The binder covers a largely acidic patch on a CBS domain-containing protein from Nitrososphaerota, made up of a helix, the loop leading into it and the start of the chain. All structures and binding effects described here are computed, and none has been measured.

The target sequence is: MGSTFVNQFMNKNVLTADKSTSLQEAAQSMTKLNVGCVIVTENAKPIGIITERDFVTKVAAEGRPLFTEISEVMSSPLITIEPGETVWEASEMMREELIHKLPVKENDKIVGIITTTDIVKISSVGSDSEMRRICDQILLRMRD

The helical, 64-residue starting minibinder is: PRWLHIREARHQLLPIIREAKATGDYEKAQRQADAIHAEFYAKSGDSEAFDRVLSSVIERVFQE

Co-folded model of the target and the binder:
């Protein structure tokens, strides 16, 4: 087993909130559930994400009142990965998009979150050279 | 972005490898994968990334 898939390591504790939810309500929910982000929804569909960093940079730093709706400060459009994609692909997306939290989407629902911290933990146990060896063995089997 | 090329390659390879599993025509699958590799390399210059995508697709399909 050489491939490391997102669904194996994602955190399934996903907090969602409707786009009209206030910043205060979102922060209270994040604290209660001990999560670092909220997936913003419109008509139950995921449209954006707001993170703890956004509360510092876009709320506190800009002096926005806490009754402001989360959709006004969220990051959109939402960049997502599928459960059957690899952790390596997640790391490439995070690096190119300069994000640390990547929602996992399946059938228009966010089913998990994978983070840079998760990827660091995973990469400490695996080897890219072992992945290549497994690929070569599978290709030989296909030709047989 | 580069990750879009990776995702595109994955989406192209999945049906190819699924068909190869169902039919046993591995020579056709290899030729199709080689064509996708050439397109991916032209865009990214990164054969190692392609190898990782292909390996993961093969593993996924044969575990289904």
């Amino acid at each position: 087993m050489g491939s490391t898939f997102v669904n194996q390591f994602m955190n399934k504790n996903v907090l969602t909130a409707d786009k009209s939810t206030s910043l205060q309500e979102a922060a209270q929910s994040m604290t209660k559930l001990n999560v670092g982000c909220v997936i913003v929804t419109e008509n139950a569909k995921p449209i954006g994400i707001i993170t703890e960093r956004d509360f510092v940079t876009k709320v506190a730093a800009e002096g926005r009142p806490l009754f402001t709706e989360i959709s006004e400060v969220m990051s959109s459009p939402l960049i997502t990965i599928e459960p059957g994609e690899t952790v390596w692909e997640a790391s490439e997306m995070m690096r190119e998009e300069l994000i640390h939290k990547l929602p996992v989407k399946e059938n228009d629902k966010i089913v998990g979150i994978i983070t840079t911290t998760d990827i660091v933990k995973i990469s400490s146990v695996g080897s890219d050279s072992e992945m290549r060896r497994i690929c070569d063995q599978i290709l030989l089997r296909m030709r047989d | 972005p580069r990750w879009l090329h990776i995702r595109e390659a994955r989406h192209q390879l999945l049906p190819i490898i699924r068909e190869a599993k169902a039919t046993g025509d591995y020579e056709k699958a290899q030729r199709q994968a080689d064509a996708i590799h050439a397109e991916f390399y032209a865009k990214s210059g990164d054969s190692e990334a392609f190898d990782r995508v292909l390996s993961s697709v093969i593993e996924r399909v044969f575990q289904e």

Each step places mutations in the working design, the best binder so far, and is compared with it.

Binder A20, in helix 1, and I58, in helix 3, make no lasting contact with the target. What are A20S and I58A together likely to do to binding? Likely nothing. Neither replacement engages the target either, and the starting sequence remains the working design.

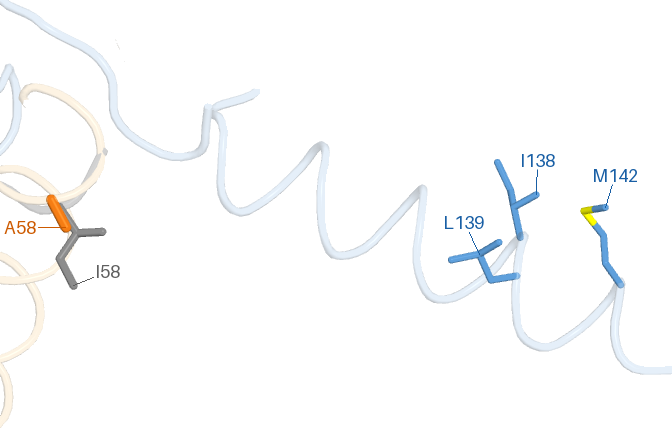
I58A near target I138, L139 and M142, with the old side chain gray, the new one orange and target residues blue. The close-ups each come from a single predicted structure, whose polar contacts are dashed; some don't hold up in repeat predictions, and the text doesn't count them.

Binder D51, in helix 3, has no steady partner on the target. Up, down, or flat: predicted binding after D51E? Flat. The longer acid finds no partner either and is not kept.

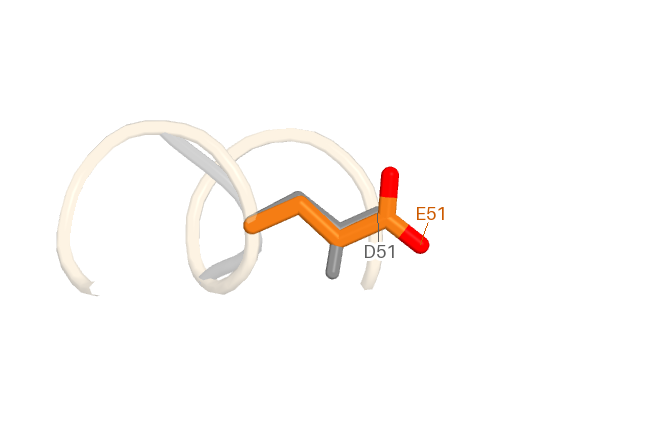
D51E, with the old binder overlaid on the new pose and no target residue close enough to draw.

Binder R7, in helix 1, hydrogen-bonds to the target's T80 backbone and forms a salt bridge with its E85. Binder E59, in helix 3, hydrogen-bonds to the backbone and side chain of target S3. How would you characterise the predicted effect of R7F with E59H? Unfavourable: binding suffers. The variant has no reliable placement on the target and is dropped. Lost polar anchoring is a plausible cause, though neither mutation can be singled out.

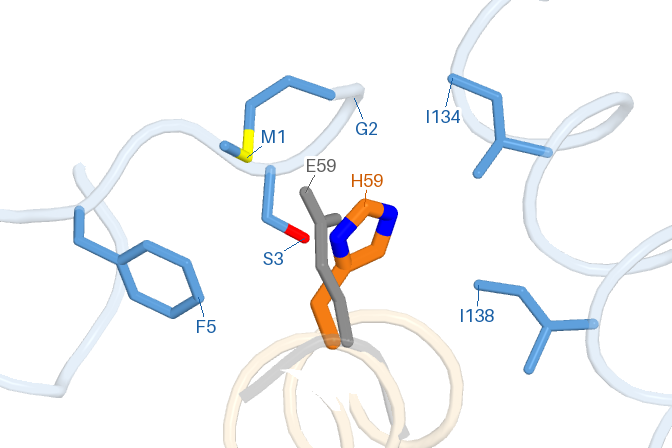
E59H, overlaid on the earlier pose, near target M1, G2, S3 and F5.

Binder E8, in helix 1, has no regular target contact, while R60, in helix 3, rests on target F5 and hydrogen-bonds to the target's G84 backbone. Will E8G with R60Q let the binder engage more strongly? No, about as strongly, the prediction says. Q60 keeps only the F5 contact, while binder R10 picks up the G84 backbone and binder H11 bonds to target E82. The pair is set aside.

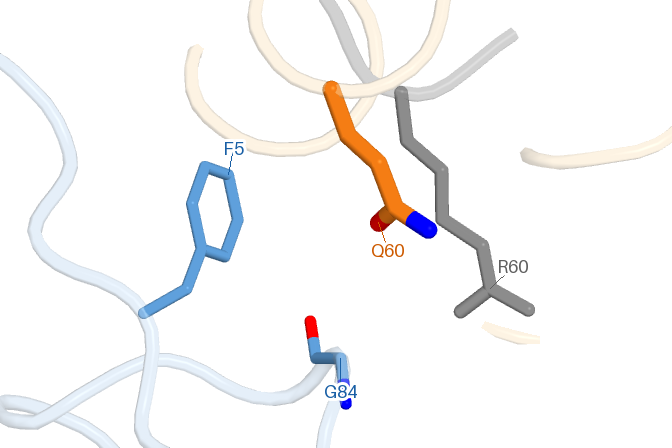
R60Q beside target F5 and G84.

Binder E48 and S55, both in helix 3, hold no steady target contacts. Is the variant with E48Q and S55R likely to gain or lose affinity? Likely neither; affinity probably holds. Q48 stays free and R55 only grazes target M1, G2 and C135, so the added positive charge seems to find no use. Neither is kept.

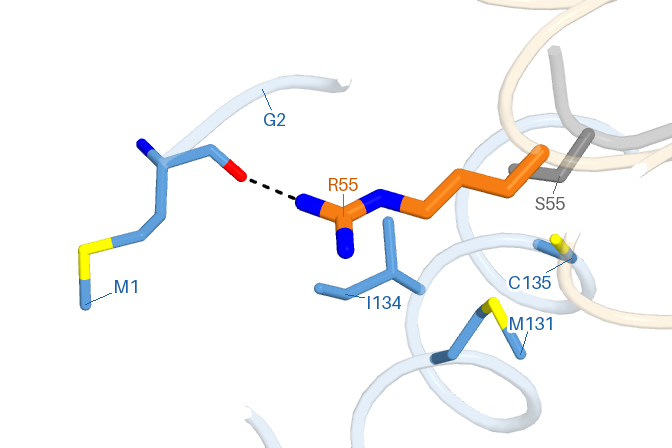
S55R near target M1, G2, M131, I134 and C135.

Binder R60 still touches target F5 and the G84 backbone. Would R60Q alone strengthen the grip? Yes, it strengthens predicted binding, and joins the working design. Q60 stays on F5, binder H11 hydrogen-bonds to target E82, and binder L54 meets target L139. The shorter, neutral side chain may let the binder settle better. The earlier pairing suggests that E8G cancelled this benefit, perhaps because glycine destabilises helices.

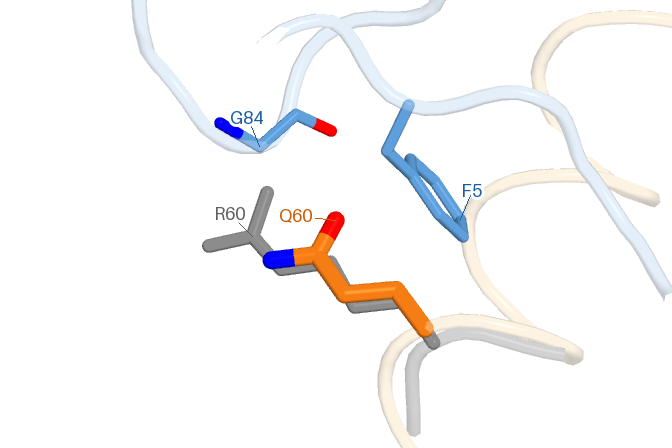
R60Q on its own, beside target F5 and G84.

Binder I6, in helix 1, lies against target W88 and E89. What is I6L likely to do to binding? Likely enhance it, so it is carried forward. L6 retains only W88, while binder V53 leaves target W88 and binder L54 leaves target L139. These contacts do not explain the gain. Leucine branches farther from the backbone, which may suit both the helix and the tryptophan's face.

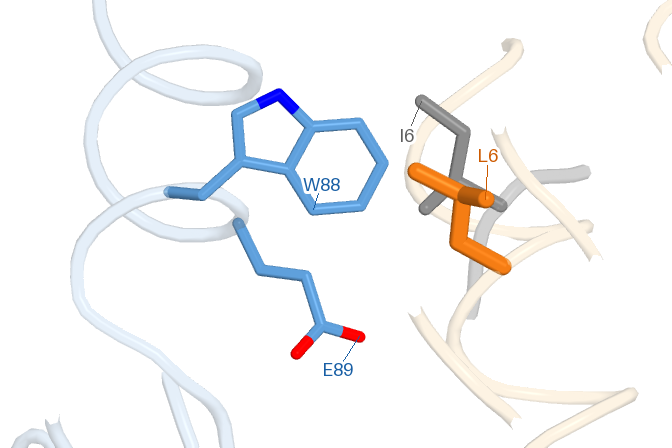
I6L next to target W88 and E89.

Binder L6 sits on target W88, and binder R7 touches target T80, E82 and E85. Up, down, or flat: predicted binding after L6D with R7K? Sharply down. No dependable pose emerges, and both are discarded. Aspartate puts a negative charge by an aromatic ring among glutamates, and lysine offers fewer hydrogen-bond donors than arginine. Either or both could be responsible.

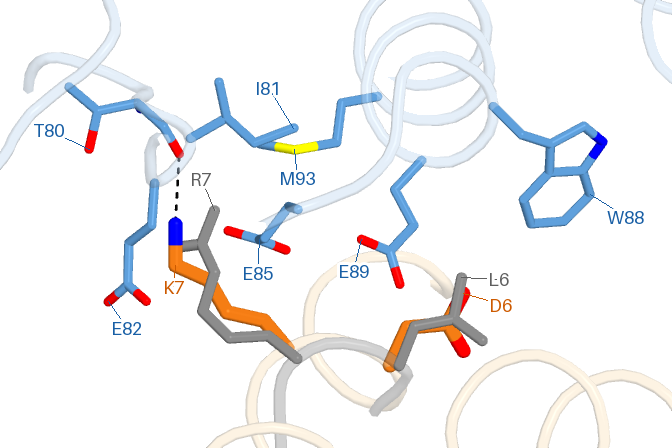
L6D and R7K amid target T80, I81, E82, E85, W88, E89 and M93.

Binder P1, just ahead of helix 1, only brushes target E96 and E97. How would you characterise the predicted effect of P1K? Neutral: binding is essentially unaltered. K1 lies against target E97 and forms a salt bridge with it, but an ion pair at an exposed chain end may be worth little. Proline stays.

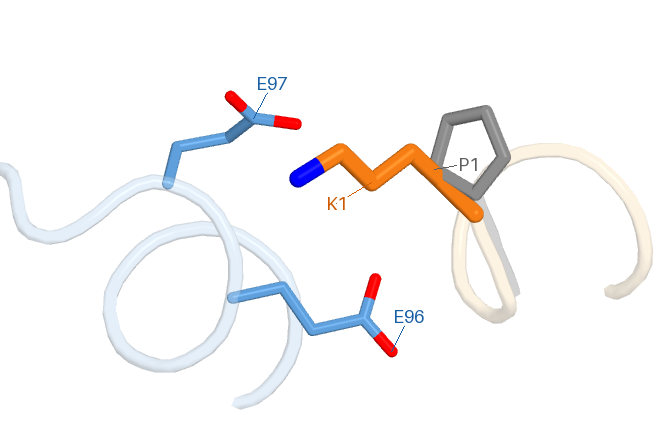
P1K near target E96 and E97.

Binder R2, in helix 1, forms a salt bridge with target E92, lies near the like charge of target R95, and bonds through its backbone to target E96. Will R2H let the binder engage more strongly? No, it is expected to engage about as strongly. H2 keeps just the backbone bond, so losing the attraction and the repulsion may balance out. Arginine stays.

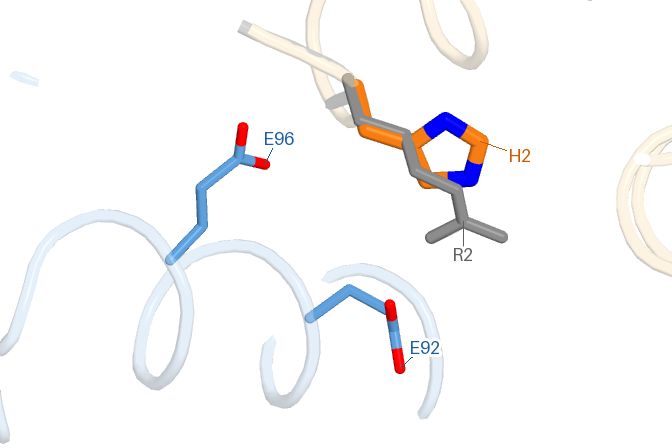
R2H near target E92 and E96, with the old binder overlaid on the new pose.

Binder A49, in helix 3, nestles against target W88. Is the A49V variant likely to gain or lose affinity? Likely to lose affinity, so alanine is retained. V49 still touches W88, and the contacts alone offer no explanation. A branched side chain may crowd the ring or sit less comfortably in the helix.

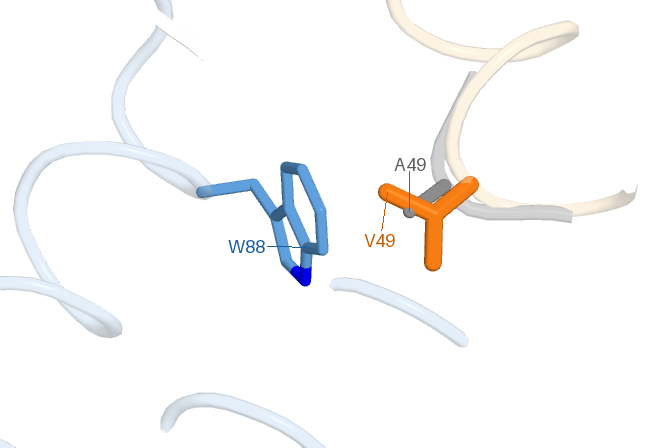
A49V against target W88.

Binder L6 also rests on target W88. Would L6Y strengthen the grip? No, it is predicted to weaken it, and leucine stays. Y6 spreads across target W88, E89 and E92, while binder R2 loses its salt bridge to E92. The ring touches more but may be too bulky for a space that suits leucine.

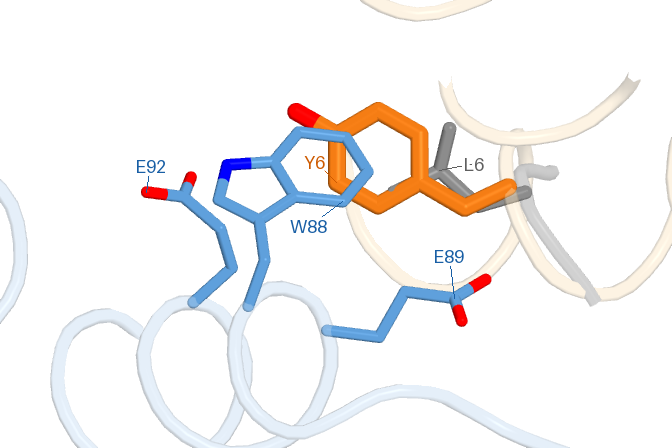
L6Y among target W88, E89 and E92.

Binder Q60 leans on target F5. What is Q60E likely to do to binding? Likely diminish it, so it is dropped. E60 still meets F5, as binder E59 now does, and binder R10 switches its salt bridge from target E89 to E82 and leans on target G84. With both arginine and glutamate trailing glutamine, this position seems to prefer an uncharged side chain.

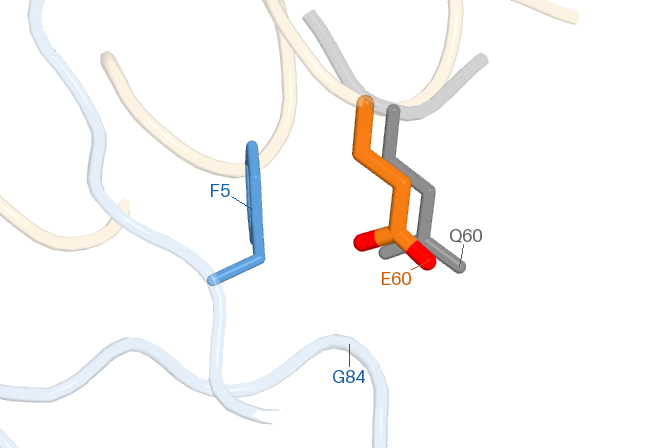
Q60E beside target F5 and G84.

Binder H37, in helix 2, has no steady target contact, and binder S55 now skims target S3. Up, down, or flat: predicted binding after H37K with S55D? Up, and both enter the working design. K37 remains free and D55 only grazes target R143. A weak attraction there or a steadier binder fold could contribute, but neither mutation can be credited alone.

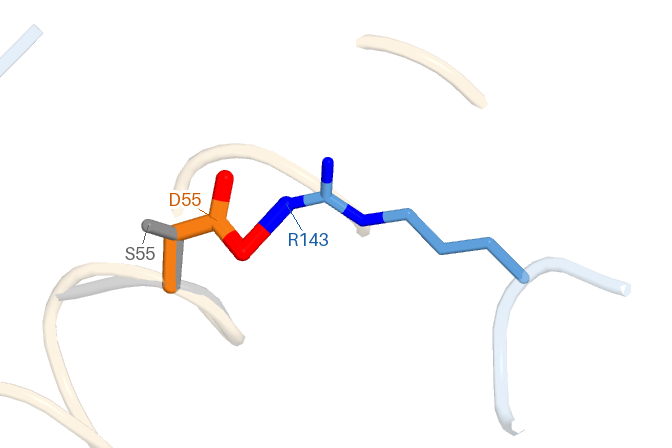
S55D near target R143, with the old binder overlaid on the new pose.

Binder Q30, in helix 2, lies against target R141 and M142. How would you characterise the predicted effect of Q30R? Neutral: binding holds. R30 keeps no steady contact, which suggests that this outlying patch contributes little. The mutation is not adopted.

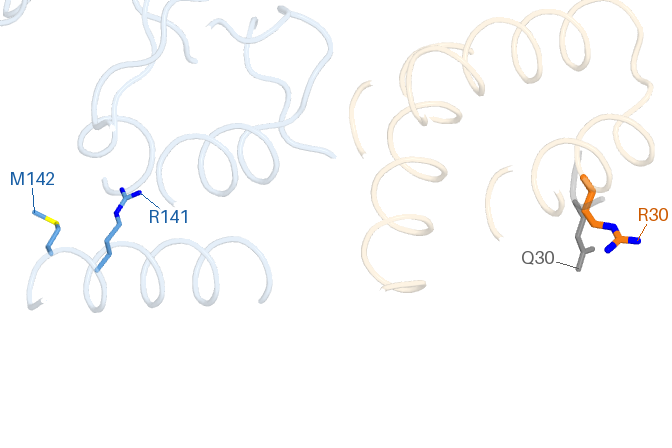
Q30R near target R141 and M142.

Binder S44, in helix 2, has no consistent contact with the target. Will S44V let the binder engage more strongly? Yes, more strongly in the prediction, and it is kept. V44 has no target partner either, but binder R2 now presses on target E96 and binder L6 on target E92. The effect looks indirect, perhaps through better packing within the binder.

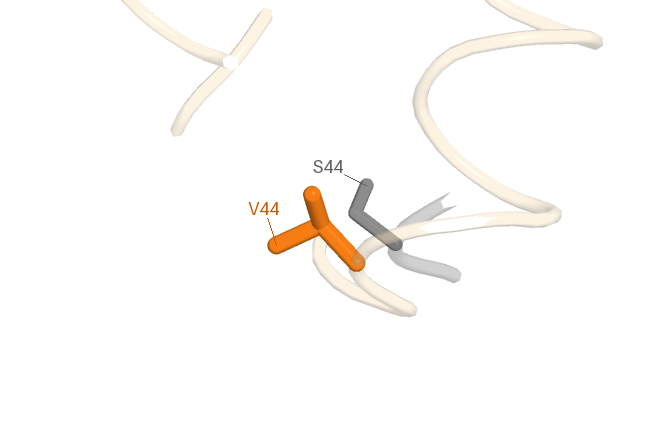
S44V, with no target residue close enough to draw.

Binder A49 touches target W88, while binder E59 rests on target G2 and S3 and hydrogen-bonds to S3. Is the variant with A49V and E59D likely to gain or lose affinity? Likely to lose affinity, and both are dropped. V49 stays on W88, D59 keeps the S3 bonds but trades G2 for target F5, and binder L6 leaves target E92. A49V was already unfavourable alone, so E59D need not be at fault.

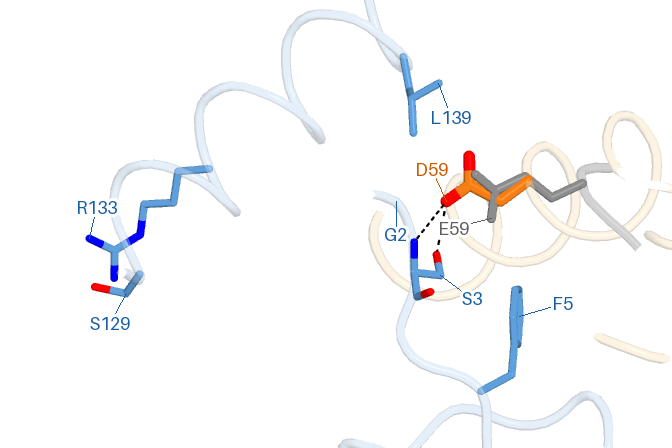
E59D near target G2, S3, F5, S129, R133 and L139.

Binder P1 lightly touches target E96 and E97, and binder A49 sits on target W88. Would P1R with A49I strengthen the grip? No, the modelled grip weakens, and neither is kept. R1 forms a salt bridge with E97 and I49 stays on W88, but binder R2 stops packing on target E96 and binder L6 on target E92. The results for P1K and A49V make bulk at position 49 the likelier cause, though it is not isolated here.

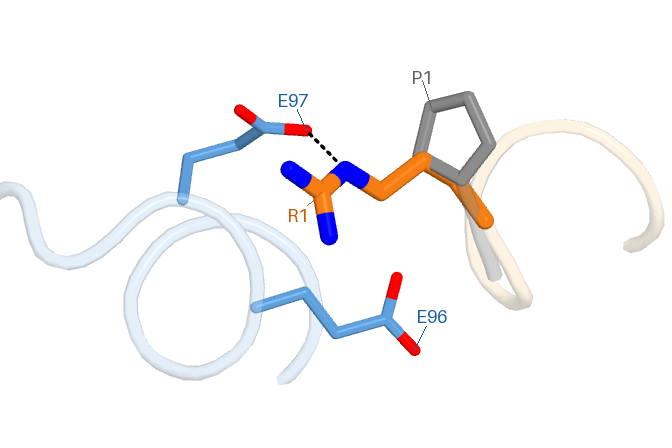
P1R near target E96 and E97.

The best design overall carries I6L, H37K, S44V, S55D and R60Q. It is predicted to bind far better than the start, with a confidently modelled interface.

Its sequence is: PRWLHLREARHQLLPIIREAKATGDYEKAQRQADAIKAEFYAKVGDSEAFDRVLDSVIEQVFQE

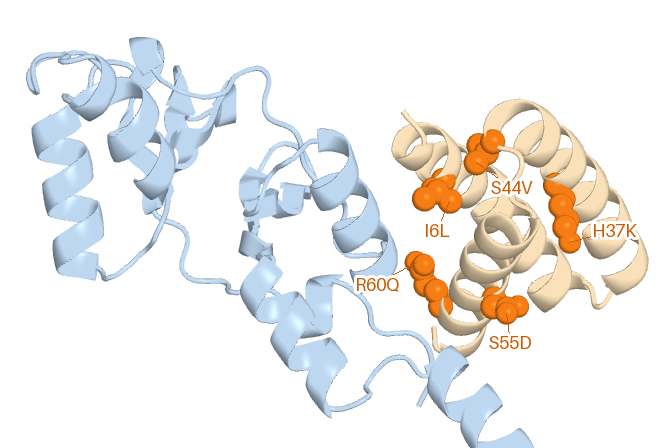
The whole final complex, with the target pale blue, the binder pale orange and side chains that differ from the start as orange spheres.

The predictions favor a close fit around target W88, with leucine at binder position 6, a small alanine at 49 and R52 alongside. Binder W3, never varied, covers target M93, E96 and E97. The target's acidic stretch is met by cations and hydrogen-bond donors: binder R7 pairs with E82 and E85, R10 with E89, and H11 with E82. Near the start of the target chain, binder E59 bonds to S3, while S56 and a neutral Q60 rest on F5. Valine at binder position 44 and the K37 and D55 pair are favored despite little direct contact.

The predictions argue against larger branched residues at binder position 49, tyrosine at 6 and a charge at 60. Aspartate at 6 and replacements for R7 or E59 also call for caution, although they were tried only in pairs. Salt bridges from binder positions 1 and 2 appear optional, and extra contacts alone do not ensure better predicted binding.